# Recognizing an Acidic Strand Surface on an Asaia UPF0033 Protein

Exposed carboxylates are awkward partners: a binder that covers them must make up for the water it displaces. The site considered here, on a UPF0033 domain-containing protein from Asaia, spreads several across strands and a loop, among basic and small nonpolar side chains. The binder is an antibody Fv. All structures and binding outcomes are computer predictions, not measurements.

Target sequence: MSVQIIDITDKTCPMTTVYVRLALDRSQIGQDLVVLLRGEETRRNVLTLLETLGQKAEWEVAENPVESDYRIALCKS

Starting Fv: VH: QITLKESGPTLVKPTQTLTLTCTFSGFDVAKDPWRASWIRQPPGKALEWLASIAFNDQKYYNPSLKSRLTVTKDTSKNQVVLTMTNMDPVDTATYYCARLFGTIIKYWGQGTLVTVSS VL: DIQMTQSPSSLSTSVGDRVTITCRASQDIDNYLAWYQQKPGKAPKLLIYDATILRSGVASRFSGSGSGTDFTFTISSLQPEDVATYFCQQYDYYPYTFGQGTKLEIK

Here is the predicted structure of the unmutated complex.
């Protein structure tokens, strides 16, 4: 099963969490998801959304800052 | 700071079952999100992915070996366990555990060589 | 299963030379490709993921390019410490599969 990339690097609040929620709703349990995003506030908001939805995720500072600031990874449960 | 260490027997007789454990440091198997894989490398040959397990107990197996493999987690010991049945000399390899970020393997254990011979 | 074919299988060249290794996937894997370095008796080390992204702490002389089925790994100026086996891995589809490796040596 390939990873699903959710790129919200060009989105601003509230569309950041809206896009993540939509992609998550369309994915199946067991789907690997990676969210690409910019900004600490967006990172916190997305992680809070995921926690509220019962999804555990990890994050890291992106190694390619041209692509994104942060990456969030989860396996939909 | 994430580290992984494989442990288990170094010598196994044909037909026996191999059990390997991977002990993690730097995160909590019971509480944190994570994904781990088992990968082997026969001497002088390509790496072969065996199985993956995620924190939510989602599991994936290499179809060519699925009937012989079981991967489980042991949250009380901060470990992941691989069981491989009916070992054969062709299964002689270095066995690695690995931790992923998403689907990308970012951390490898040191590996443990398992020799299968009479 | 997706087969990963590397070329060349071995390469002997001089310090300072440019090194190029290719990897071909048997079907389109987008950019879901990693490159590893493995020294004898050691675990693989991730150098590049998503075809082009250099992992933190990896020297800038390493680079990757390509997408779809054809991928290239480059060492811009070979250093003595780069003697190792290099291999690609796809992670687009299960089972994850690896190239057979390219053994790099210095003349």
């Amino acid at each position: 099963m390939s990873v699903q990339i959710i790129d919200i690097t060009d989105k601003t609040c509230p569309m950041t969490t809206v896009y993540v929620r939509l992609a998550l709703d369309r994915s199946q349990i067991g789907q690997d998801l990676v969210v690409l995003l910019r900004g600490e506030e967006t990172r916190r908001n997305v992680l809070t959304l995921l926690e509220t939805l019962g999804q555990k995720a990890e994050w890291e500072v992106a190694e390619n800052p041209v692509e994104s600031d942060y990456r969030i990874a989860l396996c939909k449960s | 700071q994430i580290t992984l260490k494989e442990s288990g027997p170094t010598l196994v007789k044909p037909t026996q079952t191999l059990t390997l454990t991977c002990t993690f440091s730097g995160f909590d198997v019971a509480k944190d999100p994570w994904r781990a894989s088992w990968i082997r490398q026969p001497p002088g040959k390509a790496l072969e992915w065996l199985a993956s397990i995620a924190f939510n107990d989602q599991k994936y197996y290499n179809p060519s070996l699925k009937s012989r493999l079981t991967v489980t987690k042991d949250t009380s010991k901060n470990q992941v366990v691989l069981t491989m049945t009916n070992m054969d000399p062709v299964d002689t390899a270095t066995y690695y555990c690995a931790r992923l970020f998403g689907t990308i393997i970012k951390y490898w254990g040191q590996g443990t060589l398992v020799t299968v011979s009479s | 299963d997706i087969q990963m074919t590397q070329s060349p299988s071995s390469l002997s060249t001089s310090v300072g030379d440019r090194v190029t290794i290719t990897c071909r996937a048997s079907q389109d894997i987008d950019n879901y490709l990693a490159w590893y370095q493995q020294k004898p008796g050691k675990a693989p080390k991730l150098l590049i993921y998503d075809a082009t992204i250099l992992r933190s702490g990896v020297a800038s002389r390493f680079s990757g390019s390509g997408s779809g089925t054809d991928f290239t790994f480059t060492i811009s100026s070979l250093q003595p410490e780069d003697v190792a086996t290099y291999f690609c891995q796809q992670y687009d589809y299960y089972p994850y599969t690896f190239g057979q490796g390219t053994k790099l040596e210095i003349k």

Numbering runs sequentially along each chain, without an antibody numbering scheme. Each candidate is built from and compared with the parent sequence, the best design so far.

## VH Y60D + VH R99G

This variant's engagement with the target likely fades sharply. In the parent sequence, VH Y60 hydrogen-bonds to the backbone of target G30, and VH R99 forms a salt bridge with target E58. The candidate has no reliable pose. Shortening one side chain and deleting the other could break both links, and the pair is discarded.

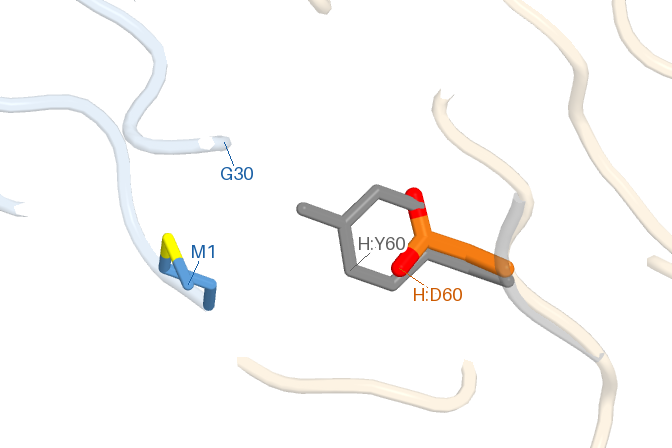
VH Y60D, overlaid on the parent pose near target M1 and G30, with the old side chain gray, the new one orange and target residues blue. Throughout, dashed lines are the polar contacts of just the one model drawn; the text goes by what most predictions agree on, which may be fewer bonds.

## VH F101M + VL Y96V

On this prediction, these mutations would make binding much weaker. VH F101, in CDR-H3, lies across target E58 to E60 and R71 to A73, whereas VL Y96 has no lasting target contact. Flexible methionine may replace a flat ring poorly, but the candidate's placement is uncertain and either mutation could be responsible.

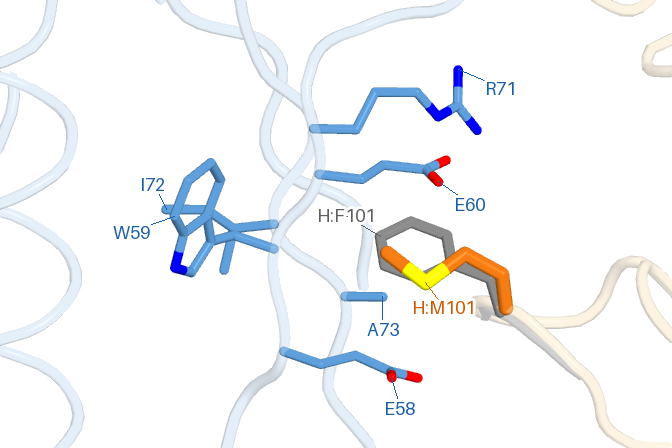
VH F101M with target E58, W59, E60, R71, I72 and A73.

## VH A30Y + VH F55E

All told, this variant is predicted to bind far more weakly. In the parent sequence, VH F55 rests against target K56, which VH A30 only grazes. Glutamate might seem a natural partner for lysine, yet no dependable pose emerges. Lost aromatic packing or crowding by the new tyrosine could explain the decline.

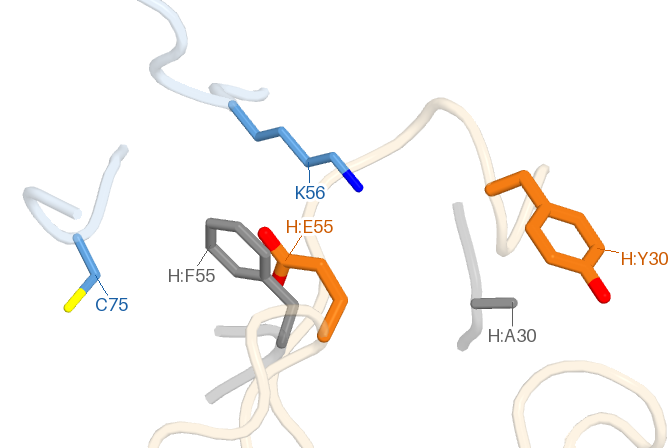
VH A30Y + VH F55E with target K56 and C75.

## VH F101D + VL S56R

With these mutations, the binder likely ranks far below the parent sequence. VL S56 originally touches target E63 and makes a backbone hydrogen bond to it. The new contacts are unresolved, but VH F101D would put a carboxylate where a ring covered target E58 and E60, plausibly trading packing for repulsion.

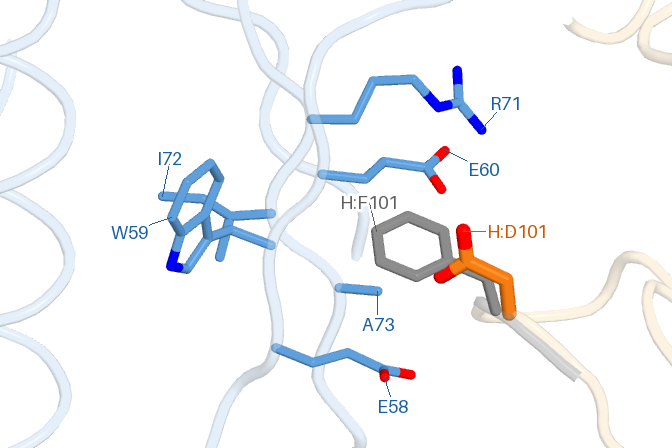
VH F101D, overlaid on the parent pose, with target E58, W59, E60, R71, I72 and A73.

## VH R99I + VH K106R

Engagement likely drops steeply in this candidate. The parent sequence pairs VH R99 with target E58, and VH K106 with target E60 and E63. Arginine preserves a positive charge and isoleucine does not, so an unpaired target E58 is the likelier cause, although no trustworthy pose confirms it.

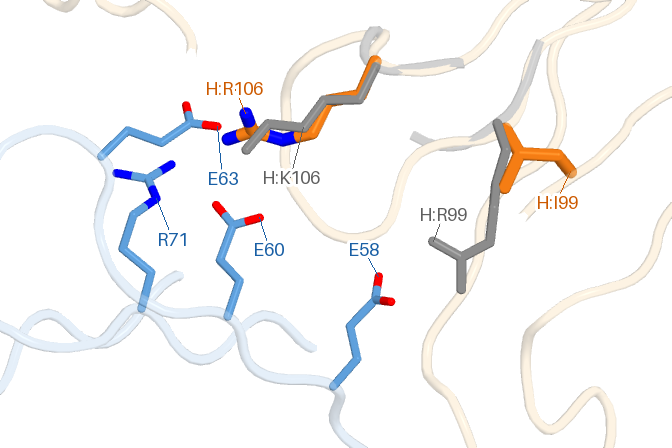
VH R99I + VH K106R, overlaid on the parent pose, with target E58, E60, E63 and R71.

## VH R35S + VH T103N

This pair is expected to make binding much weaker. Both original residues meet target D32, VH R35 through a salt bridge and VH T103 through packing. The candidate cannot be placed with confidence, but short, neutral serine could not reproduce the ion pair.

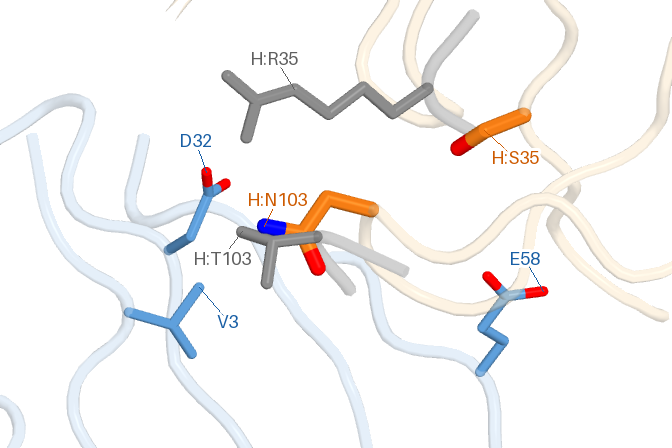
VH R35S + VH T103N with target V3, D32 and E58.

## VH T103S

Overall, the VH T103S variant is modelled to bind more weakly. Serine retains threonine's hydroxyl but lacks its methyl group. With the new pose uncertain, one can only infer that the branched side chain helps pack against target D32 or shape CDR-H3. Threonine stays.

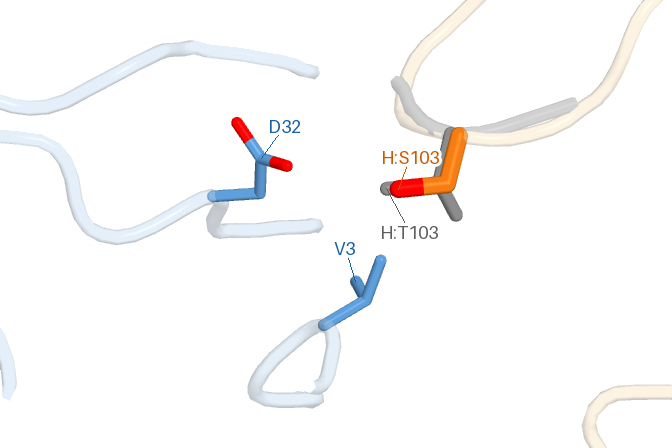
VH T103S with target V3 and D32.

## VL Y49F + VL S56R

This candidate likely ranks alongside the parent sequence. VL F49, in the framework, loses the tyrosine's hydrogen bond to target E63 but still leans against it. VL R56 keeps the backbone hydrogen bond to that glutamate while losing the packing, and VH N56 leaves target S77. The pair is not retained, but its tolerance points to VH F101D as the main liability when combined with VL S56R.

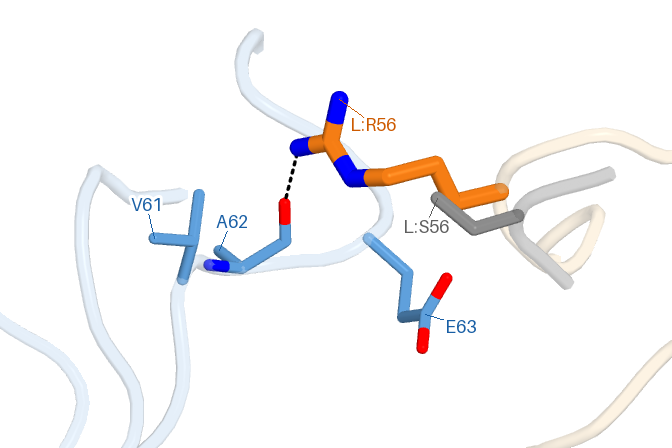
VL S56R with target V61, A62 and E63.

## VL R55G + VL Y94F

This variant's hold on the target likely weakens greatly. In the parent sequence, VL R55 only brushes target E63, and VL Y94 skims target M1 and D32. These slight contacts do not explain so large a loss, and the candidate offers no reliable pose to inspect.

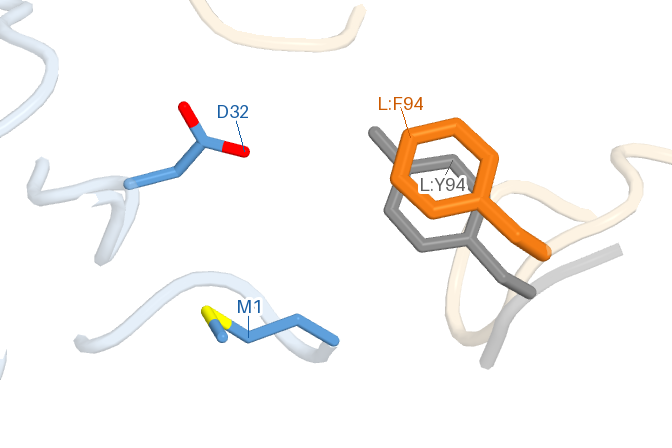
VL Y94F with target M1 and D32.

## VH R99K + VH K106R

On this prediction, the exchange would leave binding about the same. VH K99 still bridges to target E58, and VH R106 to target E60 and E63. The latter also approaches the like charge of target R71, while VL I53 loses contact with target E63. The parent sequence stands. Comparison with VH R99I + VH K106R suggests that VH 99 needs a cation, with either kind serving.

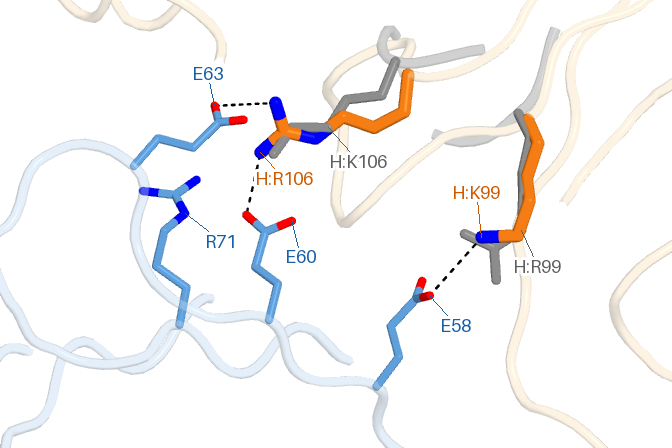
VH R99K + VH K106R with target E58, E60, E63 and R71.

## VH R35M

All told, the VH R35M variant is expected to bind more weakly. Methionine offers much of arginine's length but no charge to pair with target D32. Although the pose is unresolved, this single mutation suggests that the salt bridge contributes, and arginine is kept.

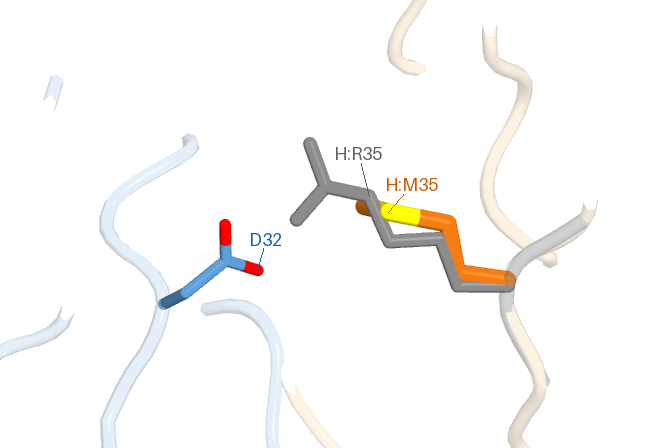
VH R35M with target D32.

## VH D32T + VH F101W

With these mutations, the binder likely ranks far above the parent sequence. VH W101 covers the same target residues as phenylalanine, with a broader ring. VH T32 lightly meets target K56 and A57, where aspartate had no steady contact.

Elsewhere, VH A30 gains a backbone hydrogen bond to target K56, VL Y32 reaches target S2, and VL D50 is no longer close to the like-charged target E67. Against this, VH K106 nears target R71 and VH N56 leaves target S77. Fuller aromatic packing and less negative charge near an acidic surface may both help, but their effects are not separated. This candidate becomes the parent sequence.

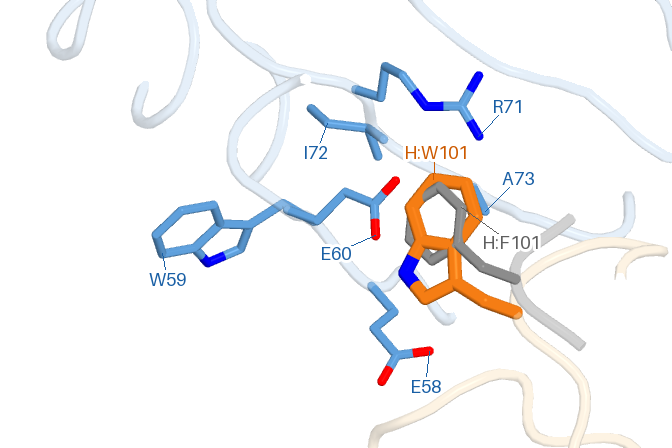
VH F101W with target E58, W59, E60, R71, I72 and A73.

## VL Y91R

The VL Y91R variant's engagement likely remains steady. Tyrosine grazes target M1, while arginine grazes both target M1 and V3, and VL Y32 loses its packing against target V3. The added charge finds no acidic partner on the target, which may be why it brings no gain. The mutation is not carried forward.

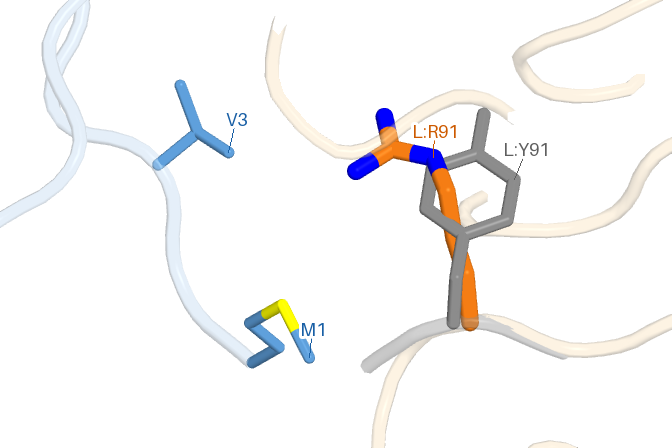
VL Y91R with target M1 and V3.

## VH Q58K + VH G102L

As modelled, this pair would make binding stronger. VH G102 scarcely reaches target A73, whereas leucine packs against target D32 and A73. VH T32 gains contact with target E58, although packing is lost between VH W101 and target I72, VH T103 and target D32, and VL Y32 and target S2. Neither residue at VH 58 has a steady contact in this comparison, so leucine is the more plausible contributor, though it is not tested alone. Both mutations enter the parent sequence.

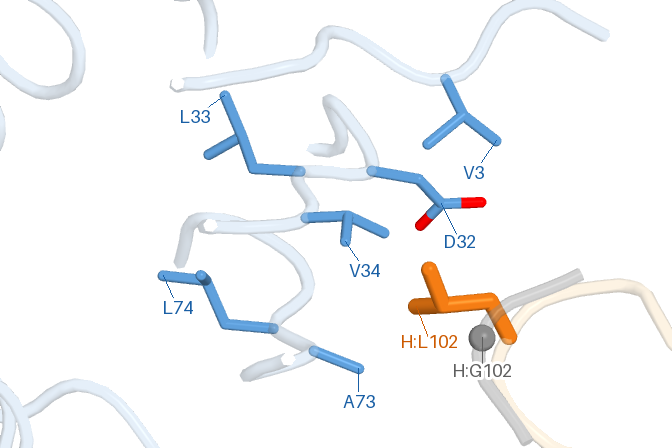
VH G102L with target V3, D32, L33, V34, A73 and L74.

## VH A30E

On balance, the VH A30E variant is predicted to bind more strongly. Alanine and glutamate make the same backbone hydrogen bond to target K56, so the contacts do not explain the gain. Longer-range attraction to that lysine is possible, but no salt bridge appears. The mutation is retained.

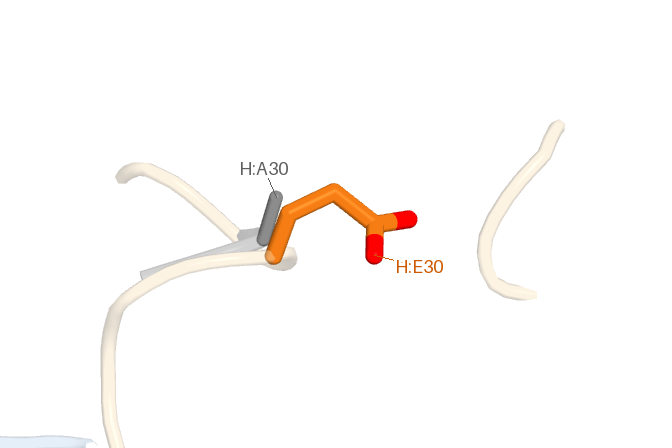
VH A30E, with no target residue close enough to be drawn.

## What the target asks of a binder

The best design combines VH A30E + D32T + Q58K + F101W + G102L with an unchanged VL. Its interface is modelled with confidence, and its predicted binding is far better than that of the starting Fv.

Final Fv: VH: QITLKESGPTLVKPTQTLTLTCTFSGFDVEKTPWRASWIRQPPGKALEWLASIAFNDKKYYNPSLKSRLTVTKDTSKNQVVLTMTNMDPVDTATYYCARLWLTIIKYWGQGTLVTVSS VL: DIQMTQSPSSLSTSVGDRVTITCRASQDIDNYLAWYQQKPGKAPKLLIYDATILRSGVASRFSGSGSGTDFTFTISSLQPEDVATYFCQQYDYYPYTFGQGTKLEIK

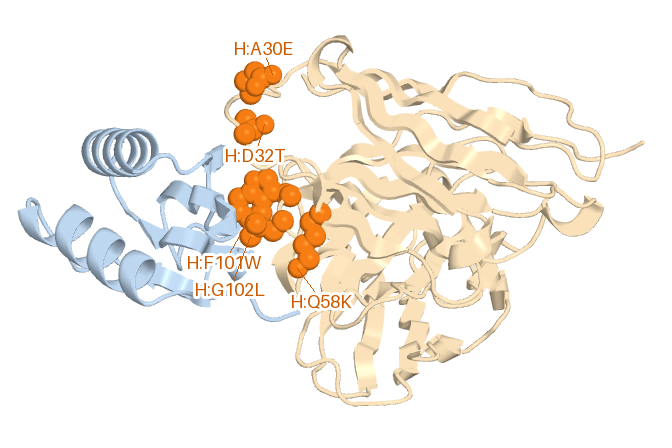
The final complex, with the target pale blue, the binder pale orange and side chains that differ from the start as orange spheres.

The predictions favor a broad aromatic ring flanked by cations. Tryptophan at VH 101 covers target V34, E60, R71 and A73 in the final model, and leucine at VH 102 extends the packing, though each arrives with a second mutation. Arginine at VH 35 pairs with target D32, a basic residue at VH 99 with target E58, and another at VH 106 with target E60 and E63. Threonine is preferred to serine at VH 103.

Near target K56 to E58, the favored combination is glutamate at VH 30, threonine at VH 32 and phenylalanine at VH 55. VL 49, 56 and 91 tolerate the substitutions tried, whereas VL R55 and Y94 are safer left intact. Above all, the predictions argue against neutralizing VH 35 or 99, or replacing the ring at VH 101 with a flexible or acidic side chain.